The target is a glycosyltransferase from Microcystis aeruginosa.

Target sequence: MGEPQCILPLKERPPYLIVFGSKHNRPLVYTKFSKNLLKACRALGIERIYDVGYPCDLSTTEGQFKGIEIIPMGFQPHQVVSELMLTSRGGFLDYSRFPRDLGKSTVFAAYAAHGLVPVLTDYNPSEADGVENNKHYLVADENLSSLDLTQLQQVADNAHRWYQDHNLIKVAKFYGSYFNPEVKPDFGN

Starting binder sequence: MSDEEIAELMLRVFKEEFGDVDDSGGLIVYKDDDKIVVQLNYYDEKDGEFKSKTLAFEELDKRLR

In silico complex, binder last:
Amino acid sequence: MGEPQCILPLKERPPYLIVFGSKHNRPLVYTKFSKNLLKACRALGIERIYDVGYPCDLSTTEGQFKGIEIIPMGFQPHQVVSELMLTSRGGFLDYSRFPRDLGKSTVFAAYAAHGLVPVLTDYNPSEADGVENNKHYLVADENLSSLDLTQLQQVADNAHRWYQDHNLIKVAKFYGSYFNPEVKPDFGN
Amino acid sequence: MSDEEIAELMLRVFKEEFGDVDDSGGLIVYKDDDKIVVQLNYYDEKDGEFKSKTLAFEELDKRLR
Repeated sequence: MGEPQCILPLKERPPYLIVFGSKHNRPLVYTKFSKNLLKACRALGIERIYDVGYPCDLSTTEGQFKGIEIIPMGFQPHQVVSELMLTSRGGFLDYSRFPRDLGKSTVFAAYAAHGLVPVLTDYNPSEADGVENNKHYLVADENLSSLDLTQLQQVADNAHRWYQDHNLIKVAKFYGSYFNPEVKPDFGN
Repeated sequence: MSDEEIAELMLRVFKEEFGDVDDSGGLIVYKDDDKIVVQLNYYDEKDGEFKSKTLAFEELDKRLR
């Protein structure tokens, strides 16, 4: 995967959404949270979902996703996963079982790094993570309405900047500044 | 020492401690219970999943000296 080299603006991305996750978490997206997923798709204007990871049963989606094609991709090498994320407008994540811990999510970090719009199920953020609803991600609940590409781009940019403030190079800069007492580190955001 | 050189040394510490890991998922830092934690994310192609390992910043600092 690594850090992507080129981040496309959302207006240059096809109307795709990636659903990436483990065999334990991803099936709930299509069962328990299928209405949340559909709402995310409508809010982002999605026409295609790429389902990536251990194959799961998609039969519960039959008849629910009018106008949206769901493509099961199975396991993919990291380069293909990265390409799918770079060409997707959004990425969907159920993190409801780990409230107040979004900053630790490997999938959220990957979505943010690839400049797409992270969309979550019901989530109660922690101040320690430095991420906020409607700023770095969207919550696909009954209050979510359609957004235009300018609004979506702002969310994607905020998430990406959050990632850049916490990535490998930033950690290295923080460590290097440790040898210069005039520079104070800030990990609170 | 450049930021890139420091980053490479940090990755080396993770490989010494945890073995077969890489930086394919990036590295993030956060505060956990008054401690600064560095988390290395990596993509496990065998399982098709992102995984992570963590070290306290204090442990990294000790190992980098």

All structures and binding effects here are model predictions, and experiments might show something different.

## Candidate 1: I28L and F50L

Both swaps fall in binder strands. I28 rests against target H166, and F50 against target M1, F20, M85, T106 and A110. The variant is predicted to gain a great deal of affinity, and it becomes the working design.

L28 keeps H166 and also reaches target A109 and Y163. L50 gives up M85 and A110 but adds a backbone hydrogen bond to T106. Leucine may fit both sites more closely, although the gain cannot be divided between the swaps.

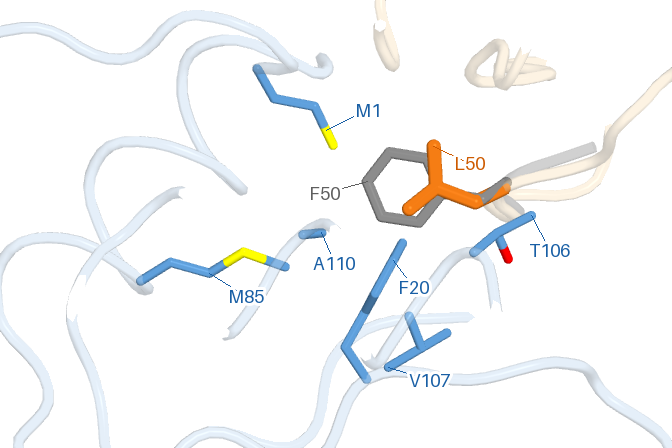
F50L is shown near target M1, F20, M85 and T106, with the old side chain gray, the new one orange and target residues blue. Dashes in these pictures mark polar contacts in a single prediction; the text counts only contacts that most of the models share.

## Candidate 2: D32G and N41Q

Binder D32 forms a salt bridge with target K104, and binder N41 lies against target T106. Swapping in D32G and N41Q is expected to leave a much weaker binder, so neither is kept.

Q41 still touches T106, but G32 has no lasting contact, and binder Q39 loses its hydrogen bond to the K104 backbone. Removing the charge pair may contribute, as may placing a flexible glycine in a strand.

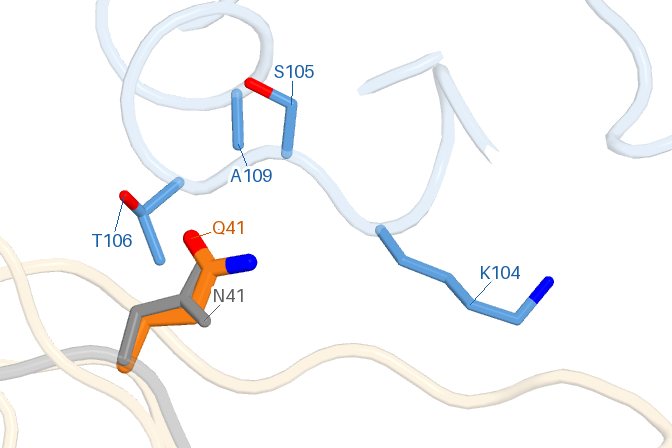
N41Q is shown with target K104, S105, T106 and A109.

## Candidate 3: Y30L

Y30, in the binder's first strand, leans on target K104. With Y30L in place, the binder plausibly binds better in the model, and the swap joins the working design.

L30 retains K104 and adds target G103, W162 and H166. Because this swap comes alone, the gain belongs to it. A compact, branched hydrophobe probably settles among these residues more easily than a long tyrosine ring.

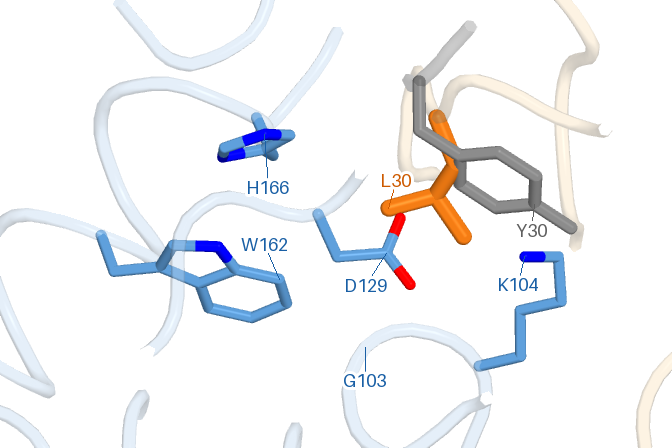
Y30L is shown with target G103, K104, W162 and H166.

## Candidate 4: I6L

I6, in the binder's first helix, has no consistent target contact in the working design. For the binder carrying I6L, predicted association is on par with that design, which stays as it is.

L6 meets target A172 and Y175, while binder D3 stops packing against target K173. The changes may offset each other; a new contact need not bring a net gain.

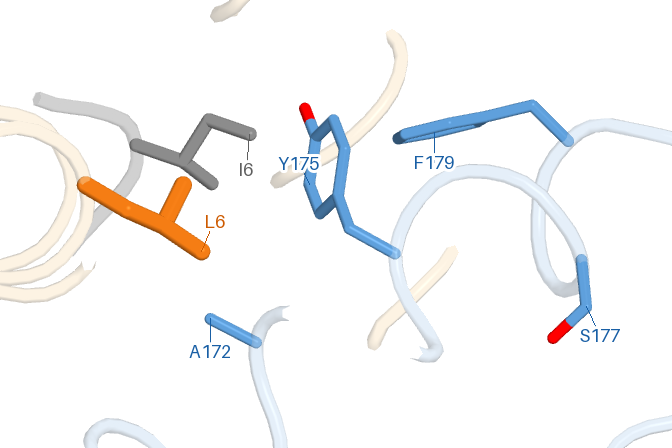
I6L is shown with target A172, Y175 and F179.

## Candidate 5: D3E and G26S

Binder D3 touches target A172 and K173 and hydrogen-bonds to the K173 backbone. Binder G26 only grazes target G2 and Y163. Together, D3E and G26S make predicted binding weaker, and both are dropped.

E3 keeps the packing without the hydrogen bond, and S26 remains in marginal contact. Nearby, binder S24 loses its backbone hydrogen bond with target M1. Even a small side chain at 26 may disturb this stretch, but either swap could be responsible.

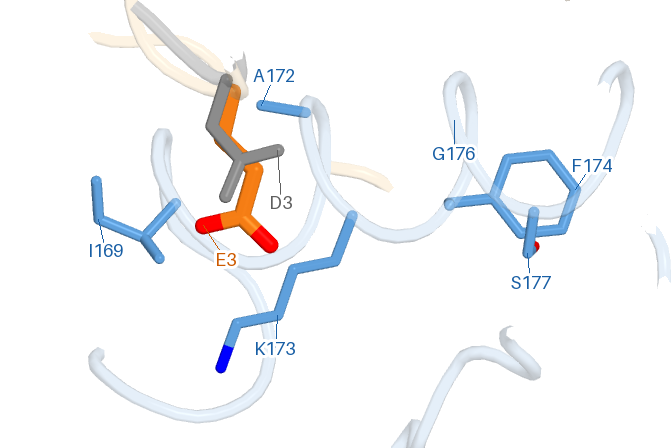
D3E is shown with target A172, K173 and G176.

## Candidate 6: E4F and G25W

Binder E4 has no stable contact with the target, and binder G25 brushes target M1, G2 and Y163. This variant is predicted to lose much of its affinity and is set aside.

F4 finds no partner. W25 reaches target H78, V81, S82, M85, A110 and H114 and makes a backbone hydrogen bond to Y163. However, the binder shifts position, and the bond between binder S24 and target M1 disappears. The bulky indole probably gains its contacts at the expense of the overall fit.

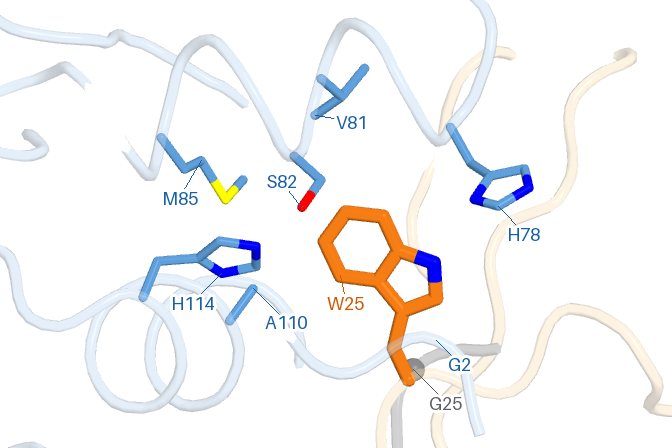
G25W is shown with target H78, V81, M85, A110 and H114.

## Candidate 7: E45K and F57Y

E45, in a binder loop, lightly touches target P77 and H78. F57, in the binder's second helix, has no persistent contact. Swapping in E45K and F57Y is expected to leave an equally good binder, and the working design is unchanged.

K45 makes no firm contact, while Y57 lies against target Y175 and Y178. Neither the charge reversal nor the aromatic packing seems to matter much, unless their effects cancel.

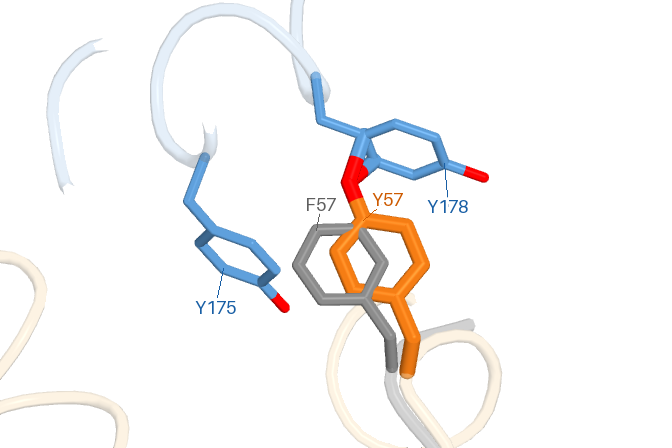
F57Y is shown with target Y175 and Y178.

## Candidate 8: L28S and L30R

Binder L28 sits against target Y163 and H166, and binder L30 against target G103, K104, W162 and H166. With L28S and L30R in place, the binder plausibly binds far worse in the model, so both leucines stay.

S28 retains only H166. R30 retains only K104, bringing two positive charges close together, and the binder moves on the target. Lost hydrophobic packing and charge repulsion are both likely causes.

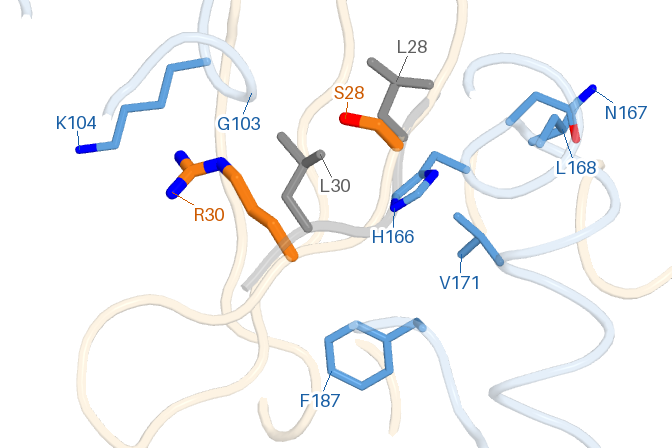
L30R and L28S are shown with target G103, K104 and H166.

## Candidate 9: L28F and V29P

Binder L28 contacts target Y163 and H166. Its neighbor V29 forms a backbone-to-backbone hydrogen bond with H166 and touches target L168. For the binder carrying L28F and V29P, association is strongly disfavored in the prediction, and the pair is discarded.

F28 adds target W162, while binder L30 loses both W162 and G103. P29 touches target H166, V171 and F187, but the backbone bond is gone. Proline lacks an amide hydrogen and suits strands poorly, which makes it a likely cause, though F28 may also crowd L30.

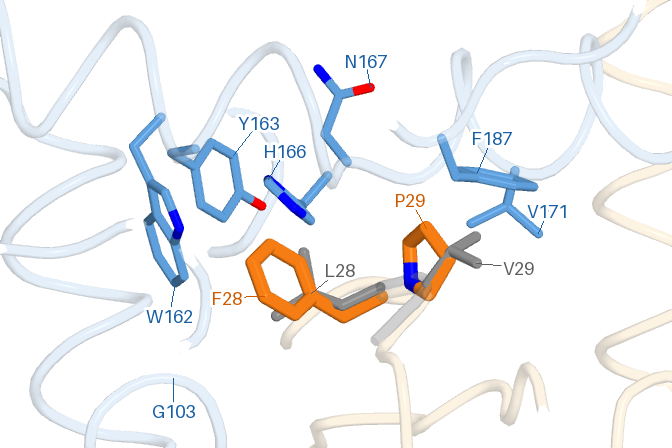
L28F and V29P are shown with target W162, Y163, H166 and V171.

## Candidate 10: G25H and G48L

Binder G25 skims target M1, G2 and Y163, and binder G48 skims target F20, G53 and F75. The two swaps make computed binding weaker, and the glycines are retained.

H25 makes only glancing contacts, while L48 rests on target F75 and Q76. The binder shifts, and its V29 loses the backbone bond with target H166. As with tryptophan, a ring at 25 accompanies a displaced binder, suggesting limited room, although neither swap at 25 is tested alone.

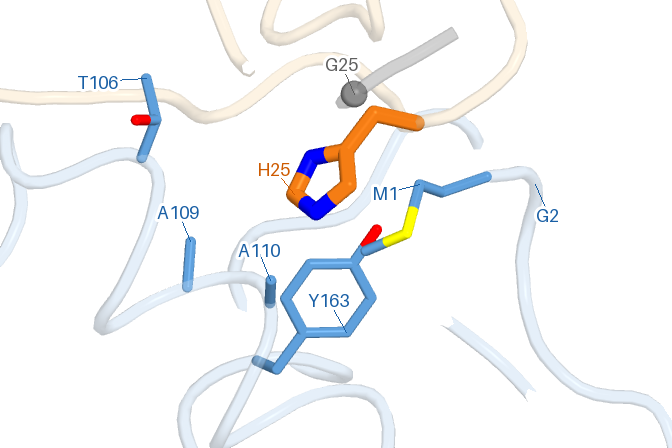
G25H is shown with target G2, A109 and Y163.

## Candidate 11: D47E

D47, in a binder loop, just reaches target F75. The D47E variant is predicted to keep the affinity of the working design and is not adopted.

E47 touches F75 just as lightly, and binder E49 loses a hydrogen bond to the backbone of target K23 at no evident cost. This peripheral position seems to accept either acidic side chain.

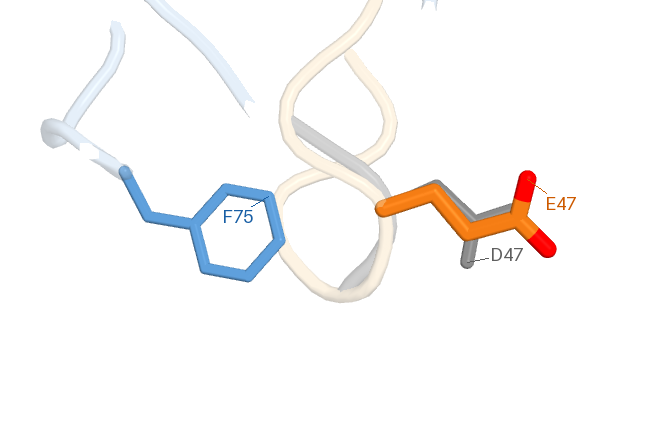
D47E is shown with target F75.

## Candidate 12: L27F and D61E

Binder L27 packs against target L168 and shares a backbone hydrogen bond with it. Binder D61 touches target F179. Swapping in L27F and D61E is expected to leave binding about as strong, so the working design stands.

F27 preserves both interactions with L168, whereas E61 loses touch with the target. Position 27 probably tolerates the larger hydrophobe because its backbone bond survives.

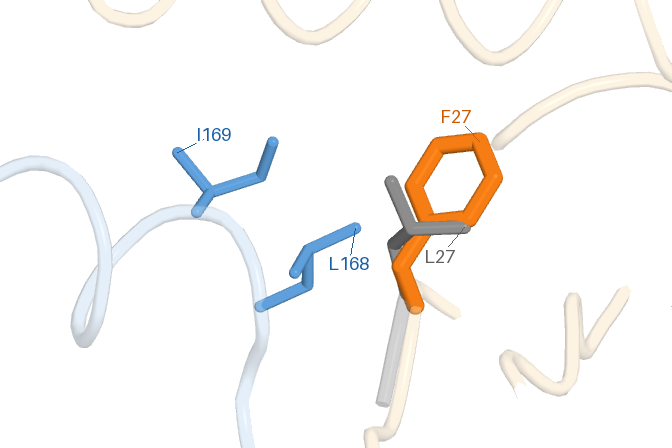
L27F is shown with target L168 and I169.

## Candidate 13: A7P and L64V

A7 lies in the binder's first helix and L64 at the end of its second, and neither holds a lasting target contact. With A7P and L64V in place, the binder plausibly binds better in the model. Both enter the working design.

P7 nestles against target L168, I169 and A172, while V64 only brushes target Y175. Proline often disrupts helices, but it may be tolerated this near the start of one, where its ring meets a nonpolar patch. The contacts point toward P7 without isolating it.

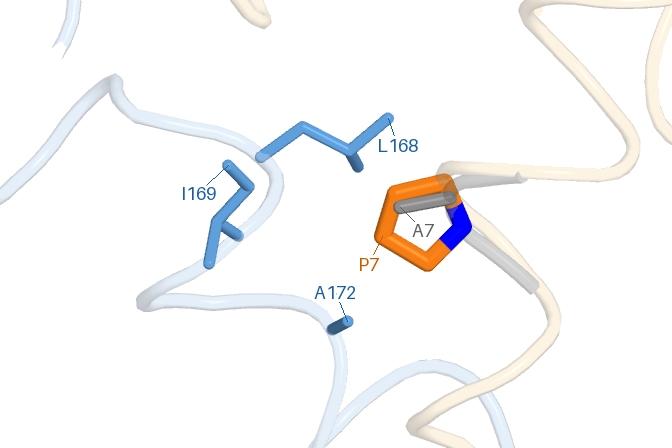
A7P is shown with target L168, I169 and A172.

## Candidate 14: V38E and E58Q

V38, in the binder's second strand, grazes target L168, and binder E58 has no regular partner on the target. For the binder carrying V38E and E58Q, predicted association is strongly disfavored relative to the working design. Neither swap is kept.

E38 packs against and hydrogen-bonds to target Y175, Q58 stays out of contact, and binder K31 loses its backbone bond to target K104. Placing a carboxylate in largely hydrophobic surroundings probably costs more than the new hydrogen bond repays.

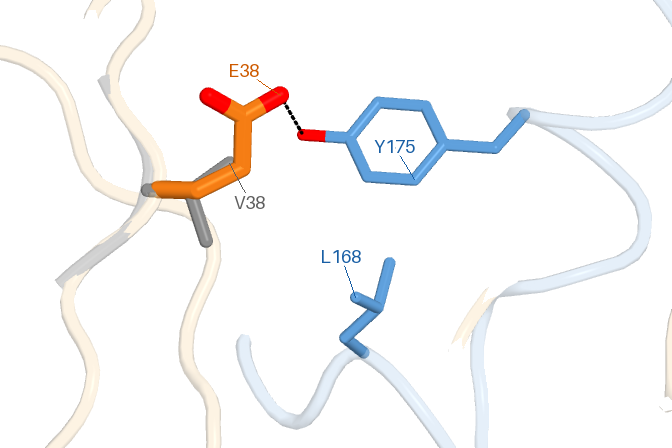
V38E is shown with target L168 and Y175.

## Candidate 15: D3E and I6L

In the current working design, binder D3 touches target A172 and K173 and bonds to the backbone of target G176, while binder I6 rests on target Y175. D3E and I6L make predicted binding essentially no different and are not carried forward.

E3 bonds to the K173 backbone instead, and L6 keeps Y175. The apparent tolerance of D3E hints that G26S causes the loss in candidate 5, although the background sequence differs.

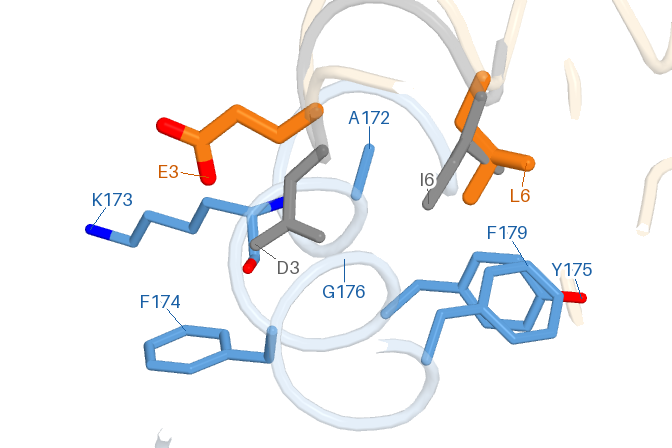
D3E and I6L are shown with target A172, K173, Y175 and G176.

## Candidate 16: K31I and K62R

Binder K31 makes backbone hydrogen bonds to target K104 and D129, and binder K62 has no sustained contact. The variant is predicted to match the affinity of the working design, which remains in place.

I31 keeps the bond to K104 but not to D129, and R62 still has no partner. A main-chain interaction can outlast a change of side chain, which may explain the tolerance at 31.

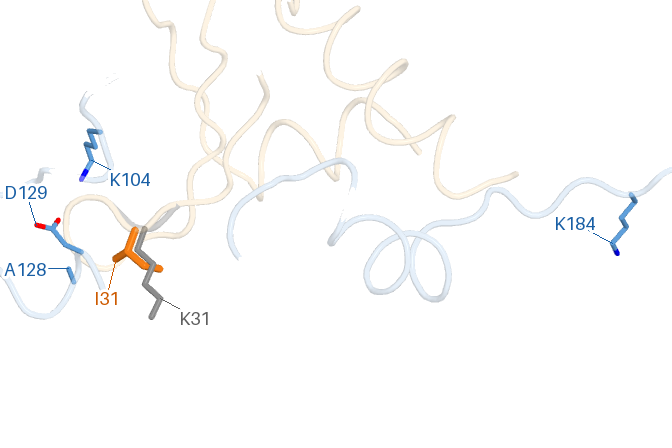
K31I is shown with target K104 and D129.

## Candidate 17: P7A and M10L

Binder P7 lies against target L168, I169 and A172, while binder M10 lightly touches target L168 and Y175. Swapping in P7A and M10L is expected to leave a weaker binder, and both are rejected.

A7 only skims L168 and I169, whereas L10 packs against target L168 and F179. The loss fits a useful role for the proline ring, though M10L may share responsibility.

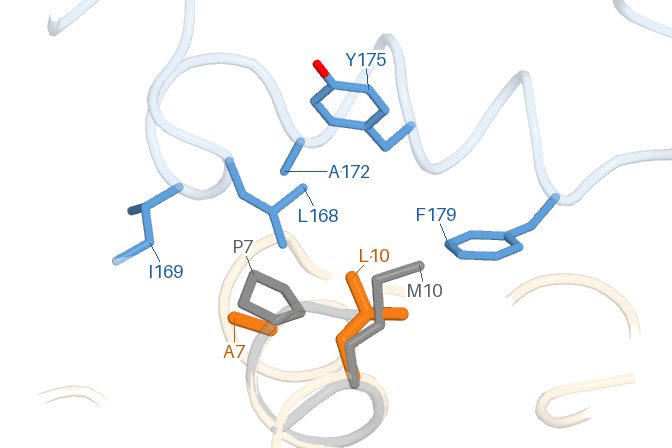
P7A and M10L are shown with target L168, I169, A172 and F179.

## Candidate 18: G26L and L28N

Binder G26 lies at the edge of contact with target G2 and Y163, and binder L28 sits on target Y163 and H166. With G26L and L28N in place, the binder plausibly binds far worse in the model, and the working design is retained.

The model finds no reliable placement for this binder, so contacts cannot explain the result. Crowding at 26 and a polar side chain at 28 are possible causes, consistent with the other candidates altered there.

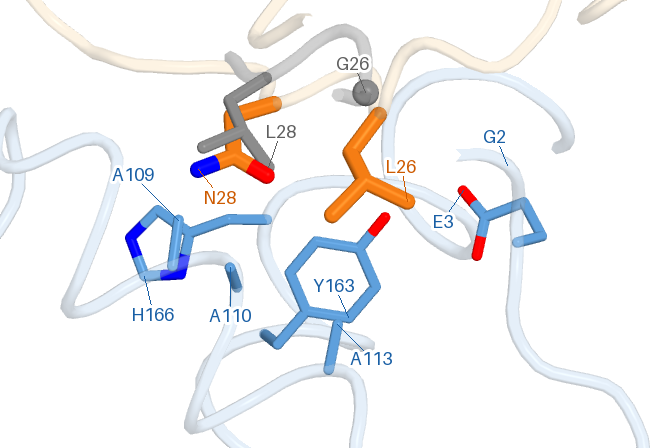
L28N and G26L are shown with target G2, A109, Y163 and H166.

## What the target favors

The best design overall is candidate 13, which carries A7P, I28L, Y30L, F50L and L64V. Its interface is modelled with confidence, and it is predicted to bind far better than the starting design.

Final binder sequence: MSDEEIPELMLRVFKEEFGDVDDSGGLLVLKDDDKIVVQLNYYDEKDGELKSKTLAFEELDKRVR

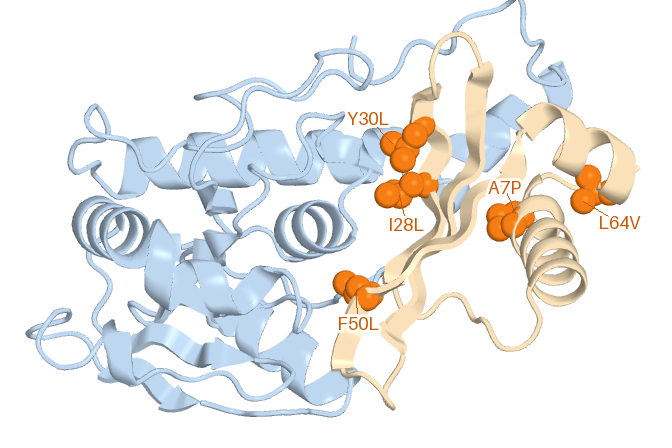
The final complex is shown with the target pale blue, the binder pale orange and the side chains that differ from the start as orange spheres.

The predictions favor an interface built around the binder's first strand. Binder positions 27, 29 and 31 supply backbone hydrogen bonds to target L168, H166 and K104, respectively, and 27 and 31 allow some freedom of side chain. Between them, leucine suits position 28, against target Y163 and H166, and position 30, against target G103, K104, W162 and H166. The evidence is clearest for L30, whose gain is seen in isolation.

Compact nonpolar side chains are also favored on either side: binder L50 against target M1, F20 and T106, and binder P7 against target L168, I169 and A172. Binder Q39, N41 and Y43 extend the interface over target K104, T106 and the region around H78. Conservative swaps at binder positions 3, 6 and 47 appear to offer little.

The predictions disfavor replacing the binder's glycines at 25 and 26, polar residues at 28, proline at 29, positive charge at 30, glycine at 32 and negative charge at 38, although each of these warnings comes from paired swaps. Added contacts are expected to help only when the binder keeps its placement and its central backbone hydrogen bonds.